A binder for bacterial S-adenosylmethionine decarboxylase proenzyme faces a problem of mixed chemistry. The site is largely a surface of β-strands, where aliphatic side chains lie among histidines, serines and charged groups. Covering it means shielding the nonpolar patches from water while compensating the polar groups buried with them.

Target sequence: MDTRGRHLLVEYHGCAEGLLDDLAAVEALMNRAAVAANTTVVASVFHPFQPQGVSGVVVIEESHLSIHTWPEYGYAAVDFYTCGQGIPEEAHAVLREGLGAERAEVMTIDRGLALRGRGCRVRAHVAEGSDGTVSYREPAPSESAPRPAARGEAAP

Starting minibinder, 63 residues: NDFEEAYRQILRQLERAIRNLKRALRSTDDEEEKELIRKAIAYLERKYQKELEEFEEEKEAAQ

Co-folded model of the target and the binder:
């Protein structure tokens, strides 16, 4: 595939209790995910919020992996962008297992020269169930999906 | 329109990441952590600008 990169947007639901507020565990898991994706970390930062929740970013040259967690909902949002030999699906596999997610919604966005000069497009949007079930989601607004309000922020 | 949805999702996620890191920057007193957060924000803001420019170019090309 002649592409400039690939972007994976994943929403994990039903994550293991206690894990999403454990800064060290989240950091370790994200580092393992980056390694599994065949990437070399340049820098990273992970920050815990009050009363709970973690945000983290791993910078990989001109790529990145980020996570934001909402322990009160068992929910984590992850994005993985790579432009090179990175394999974001491997990071997803590590994170899904490590977070103990019961289900995940995965949007794959491709970027590349073969897209008739359009820059990027959604390749797939799938829902993954805990029993190994995979179903293809209709293109629904992701804004309408259950998404917790930002916590630890003054606004809203 | 598939390319518009893709860019809007990418931009939304970058905005979320930047917003959360700016909150983190305000909530920490650790100077080493602040420096790491500033670098991550700078990376994400550069990426955001590149994505926004590409999106605007694609919209004009589609007119």
């Amino acid at each position: 595939m002649d592409t400039r990169g690939r972007h994976l947007l994943v929403e994990y639901h039903g994550c293991a209790e206690g894990l999403l507020d454990d800064l060290a565990a989240v950091e370790a898991l994200m580092n393992r995910a980056a390694v599994a994706a065949n990437t070399t970390v340049v820098a990273s930062v992970f920050h815990p919020f009050q009363p709970q929740g973690v945000s983290g970013v791993v910078v990989i040259e001109e790529s990145h992996l980020s996570i934001h967690t909402w322990p009160e909902y068992g929910y984590a949002a992850v994005d993985f962008y790579t432009c090179g030999q990175g394999i974001p699906e491997e990071a997803h596999a590590v994170l899904r297992e490590g977070l103990g997610a019961e289900r995940a919604e995965v949007m794959t966005i491709d970027r590349g020269l073969a897209l008739r000069g359009r820059g990027c497009r959604v390749r797939a949007h799938v829902a993954e169930g805990s029993d190994g079930t995979v179903s293809y989601r209709e293109p629904a607004p992701s804004e309408s999906a259950p998404r917790p309000a930002a916590r630890g922020e003054a606004a809203p | 329109n598939d390319f518009e949805e893709a860019y809007r999702q990418i931009l939304r996620q970058l905005e979320r990441a930047i917003r959360n890191l700016k909150r983190a920057l305000r909530s920490t007193d650790d100077e080493e952590e602040k420096e790491l957060i500033r670098k991550a924000i700078a990376y994400l803001e550069r990426k955001y600008q590149k994505e926004l420019e590409e999106f605007e170019e694609e919209k004009e090309a589609a007119q």

All structures and outcomes here are computed rather than measured, with each mutation's effect inferred from a prediction of the complex.

The binder lays two helices on the site. Helix 1 runs from the target's Ile109 and Cys120, past His68, to Phe49. Helix 2 returns by the target's Val45 and His64 toward Arg111. This design is the first lead, and each step is made from, and compared with, the current lead.

Step 1 combines p.Arg16Lys and p.Lys47Arg, and predicted binding is about the same. In helix 1, Arg16 rests against the target's His68 and Trp70, whereas lysine finds no lasting partner. In helix 2, Arg47 stays against the target's Tyr81 but lacks the hydrogen bond that lysine makes to it. Both swaps preserve charge, and neither is kept.

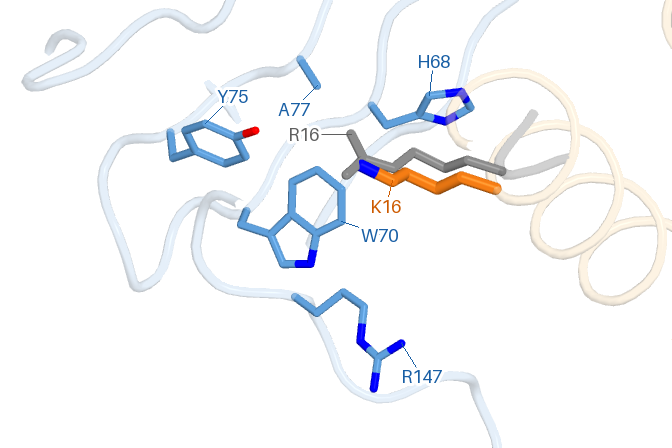
The p.Arg16Lys site with target His68 and Trp70, showing the old side chain in gray, the new in orange and target residues in blue. Throughout, dashed lines are the polar contacts of just the one model drawn; the text counts only contacts that most of the models share.

Step 2, p.Ala6Ile, makes predicted binding far weaker. The methyl group of Ala6, early in helix 1, nestles against the target's Ile109, Cys120 and Arg121. With isoleucine the binder cannot be placed reliably, so there are no new contacts to inspect. A bulky, β-branched side chain probably does not fit, and alanine stays.

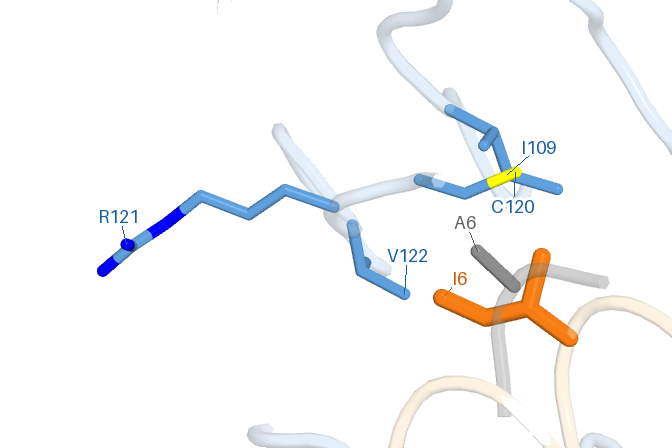
The p.Ala6Ile site with target Ile109, Cys120, Arg121 and Val122.

Step 3 pairs p.Leu36Lys with p.Glu51Asp in helix 2, and predicted binding is stronger. Leu36 lies against the target's Val45, while lysine only grazes Ser44 and Val45. The shorter Asp51 preserves the salt bridge to the target's Arg111. Elsewhere, binder Asn20 and Tyr43 gain contacts as Glu5 and Ala6 lose some, suggesting a small shift in seating. Neither mutation can be credited alone, and both enter the current lead.

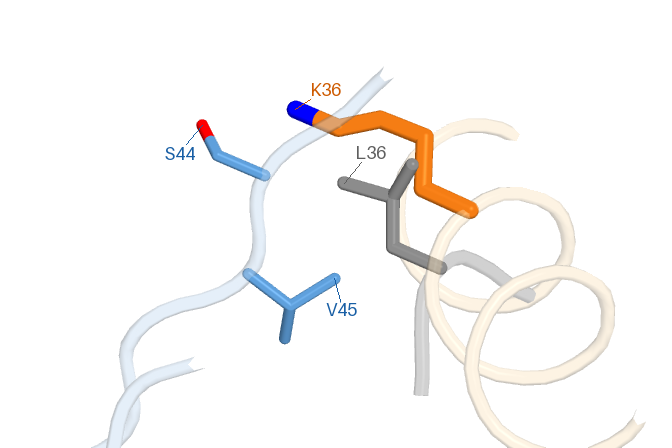
The p.Leu36Lys site with target Ser44 and Val45.

With p.Glu33His in step 4, predicted binding strengthens. In the current lead, this helix 2 glutamate merely brushes the target's Val45. Histidine lies against the target's His47 and hydrogen-bonds to it, so the gain plausibly comes from a ring that offers both a flat surface and a polar partner. Binder Glu5 and Ala6 also recover their contacts, although Arg16 and Asn20 give some up. The mutation is carried forward.

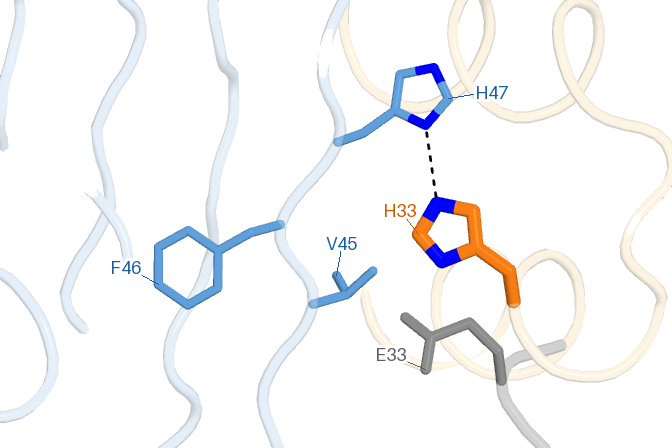
The p.Glu33His site with target Val45, Phe46 and His47.

Step 5 introduces p.Leu21Phe in helix 1 and gives stronger predicted binding. Leucine hardly reaches the target's Val57, but the phenyl ring spreads over Val45, Ser55, Gly56 and Val57. A glycine in a strand leaves a low spot among neighboring side chains, and the larger hydrophobic group likely fills it. Phe21 joins the current lead.

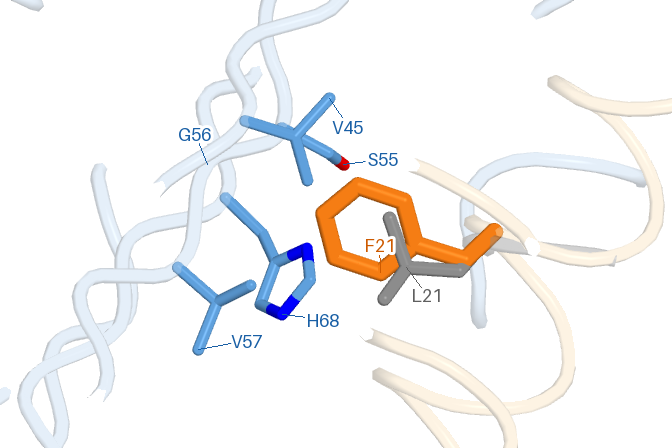
The p.Leu21Phe site with target Val45, Ser55, Gly56 and Val57.

Step 6, p.Ala6Pro, leaves predicted binding essentially unchanged. Proline keeps alanine's contacts and adds the target's Val122. Its compact ring may fit where isoleucine does not, and proline is generally least disruptive near the start of a helix. Alanine is retained.

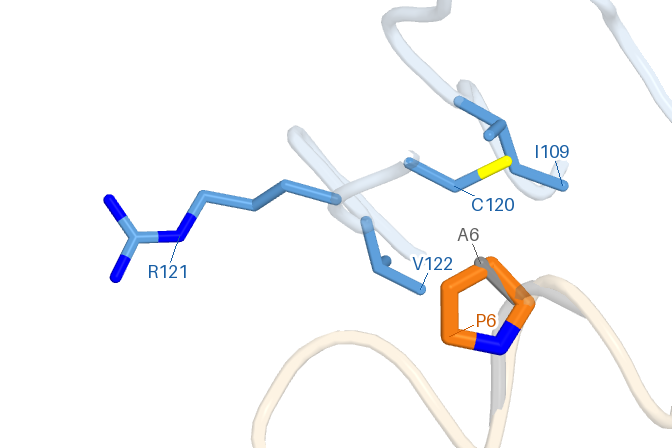
The p.Ala6Pro site with target Ile109, Cys120, Arg121 and Val122.

In step 7, p.Glu58Leu makes little difference to predicted binding. Near the end of helix 2, glutamate touches the target's Arg118 and hydrogen-bonds to the backbone of Gly119, which leucine only skims. Such a peripheral bond probably competes with water and is worth little. The current lead stands.

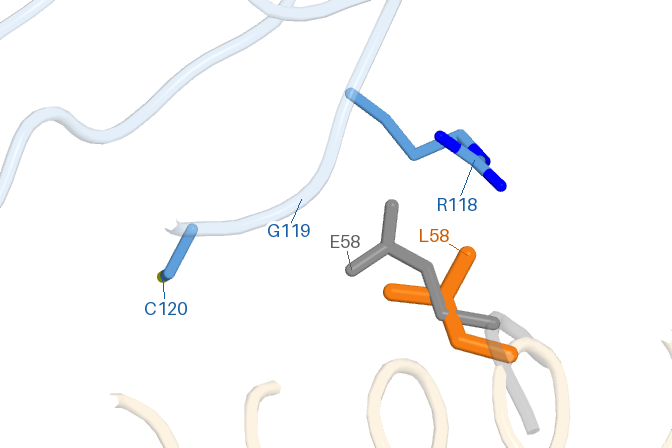
The p.Glu58Leu site with target Arg118, Gly119 and Cys120.

Step 8 places p.Ser27Asp in the loop between the helices, and predicted binding holds level. Serine's hydrogen bond to the target's His47 is lost, leaving aspartate in faint contact with His47 and Phe49. Gains elsewhere, including a salt bridge from binder Glu58 to target Arg121, may compensate. Serine stays.

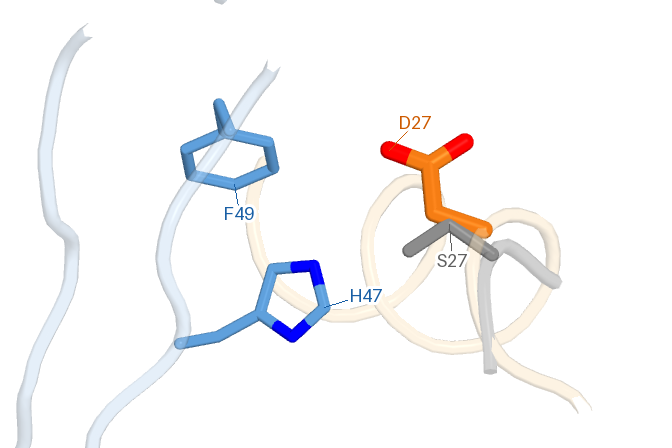
The p.Ser27Asp site with target His47 and Phe49.

After p.Asp2Gln in step 9, predicted binding is much as before. At the tip of helix 1, either residue only brushes the target's Arg121 and Val122, with glutamine also approaching Pro139. The charge here seems unimportant, and the mutation is set aside.

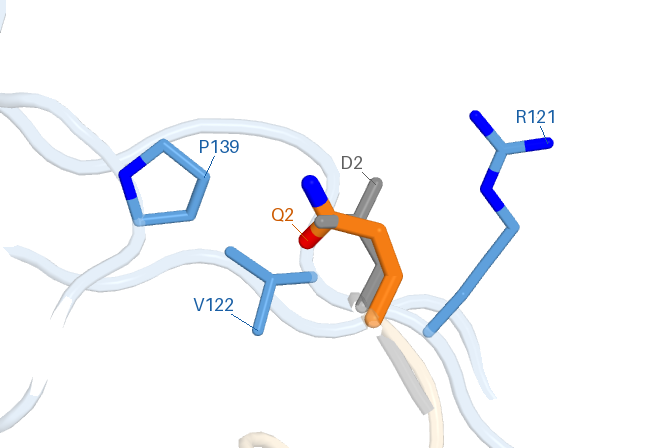
The p.Asp2Gln site with target Arg121, Val122 and Pro139.

Step 10 makes p.Ala17Ser, and predicted binding becomes stronger. Midway along helix 1, alanine scarcely meets the target's His68, whereas serine hydrogen-bonds to it. One turn away, binder Gln13 gains hydrogen bonds to the target's Ser66 and the backbone of Ala77. The hydroxyl appears to complete a polar network while adding very little bulk. Ser17 is adopted.

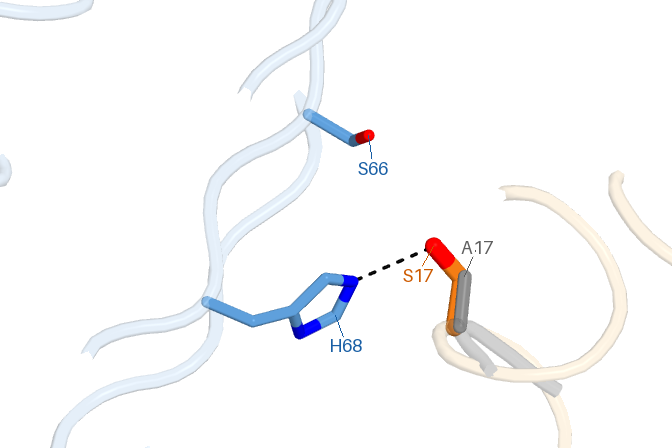
The p.Ala17Ser site with target Ser66 and His68.

Step 11, p.Gln13Met, yields similar predicted binding. Methionine gives up those new glutamine hydrogen bonds, remains against the target's Leu9 and Asp79, and adds packing with Ala77 and Val78. Nonpolar contact seemingly offsets the lost bonding. The current lead keeps glutamine.

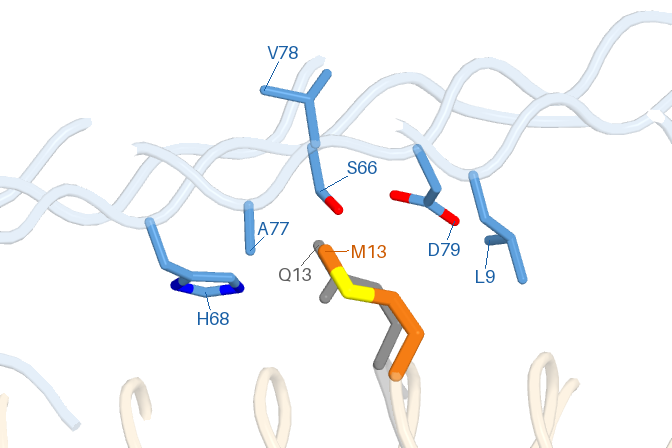
The p.Gln13Met site with target Leu9, Ser66, Ala77, Val78 and Asp79.

Step 12 joins p.Arg23Leu to p.Ser27Leu, with no clear change in predicted binding. Leu23 leans on the target's Phe49 as arginine does, suggesting that this contact needs only a hydrocarbon surface. In the loop, Leu27 cannot replace serine's hydrogen bond to the target's His47, and binder Thr28 loses touch with the same ring. Neither mutation is retained.

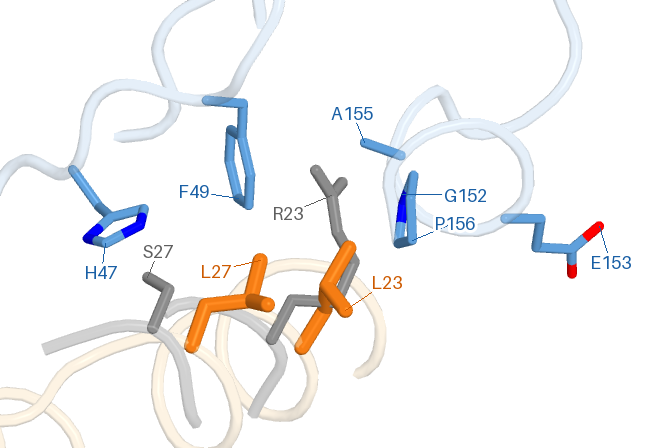
The p.Arg23Leu and p.Ser27Leu sites with target His47 and Phe49.

Step 13 combines p.Leu14Asp and p.Glu57Trp, and predicted binding is weaker. Leu14 in helix 1 lightly touches the target's His64, while aspartate has no stable partner. Position 57 in helix 2 makes no lasting contact in either form. Binder Ala6 and Ile10 lose the target's Cys120, and contacts along helix 2 rearrange. Replacing leucine with a charge might disturb the helical pair, but the contacts do not settle which mutation is responsible. Both are dropped.

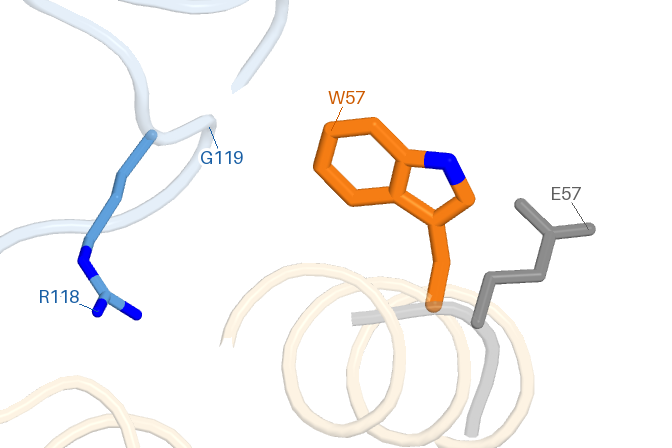
The p.Glu57Trp site with target Arg118 and Gly119.

In step 14, p.Phe21Tyr weakens predicted binding. Tyrosine covers the same target residues as phenylalanine, Val45 and Ser55 through Val57, and even adds hydrogen bonding to their backbone. The contacts alone therefore do not explain the loss. Strand backbones are usually hydrogen-bonded already, so the hydroxyl may not recover the cost of leaving water. Phe21 remains.

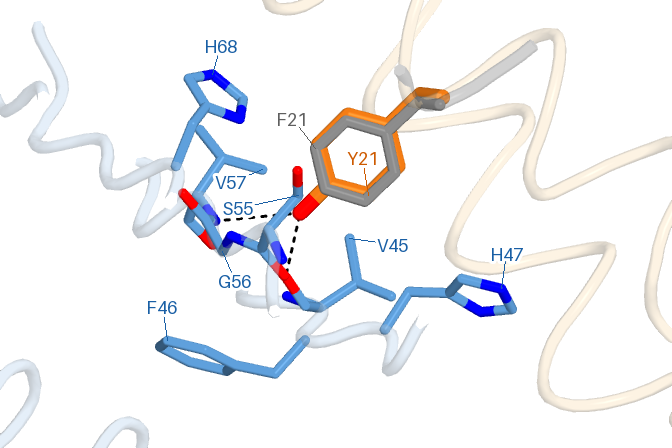
The p.Phe21Tyr site with target Val45, Ser55, Gly56 and Val57.

Step 15 tries p.Glu58Thr, and predicted binding hardly moves. In the current lead, glutamate only grazes the target's Arg118 and Gly119, and threonine does likewise. The mutation is not kept.

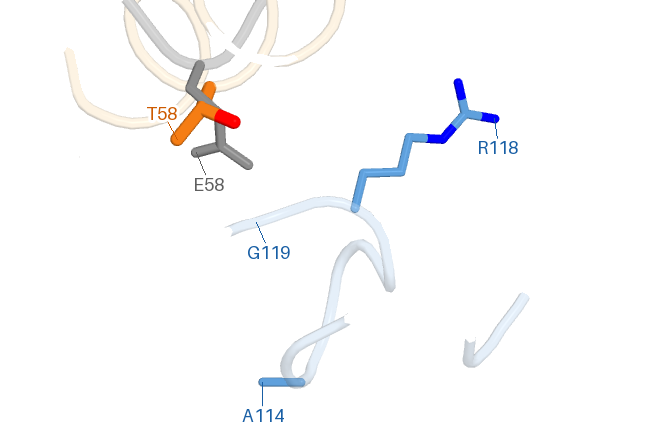
The p.Glu58Thr site with target Ala114, Arg118 and Gly119.

With p.Glu5Leu in step 16, predicted binding is comparable. Early in helix 1, leucine keeps glutamate's contacts with the target's Met107 and Val122 and adds Pro139. The extra contact may be too exposed to matter, and glutamate stays.

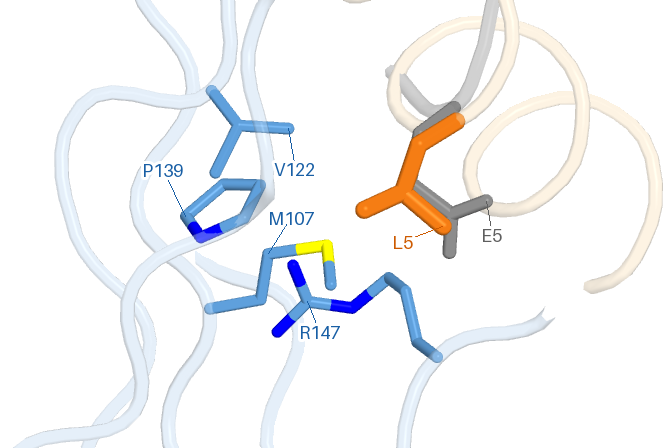
The p.Glu5Leu site with target Met107, Val122 and Pro139.

Step 17, p.Glu58Val, has no appreciable effect on predicted binding. Valine keeps only a glancing contact with the target's Gly119 and is not adopted. As with leucine and threonine, the position appears indifferent to the swap.

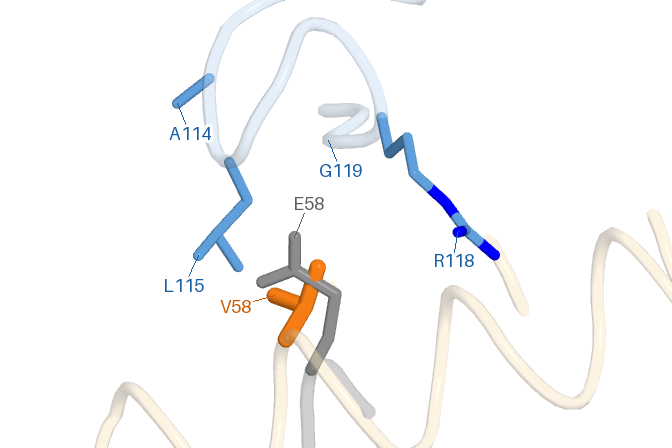
The p.Glu58Val site with target Arg118 and Gly119.

The best design overall is the lead from step 10, carrying p.Ala17Ser, p.Leu21Phe, p.Glu33His, p.Leu36Lys and p.Glu51Asp. Its predicted binding is far stronger than that of the starting design, and its interface is modelled with confidence.

Final sequence: NDFEEAYRQILRQLERSIRNFKRALRSTDDEEHKEKIRKAIAYLERKYQKDLEEFEEEKEAAQ

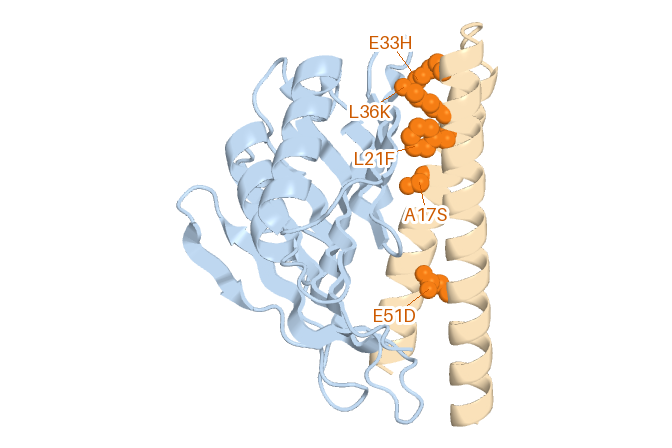
The whole final complex, with the target in pale blue, the binder in pale orange and side chains that differ from the start as orange spheres.

The predictions favor a binder that matches this surface patch by patch. They call for a nonpolar aromatic ring at binder position 21, over the target's Gly56 and nearby valines, a small hydroxyl at 17 for the target's His68, and a histidine at 33 for its His47. Around these, binder Asn20 bonds to target Ser55 and His68, and binder Tyr43 to target His64, although neither position was varied. Position 13 accepts glutamine or methionine. Binder Lys36 and Asp51 are favored as a pair, with the acid bridging to the target's Arg111.

Changes at peripheral binder positions 2, 5 and 58 offer little. The predictions favor keeping position 6 compact, and avoiding isoleucine there, tyrosine at 21, and the combination of aspartate at 14 with tryptophan at 57.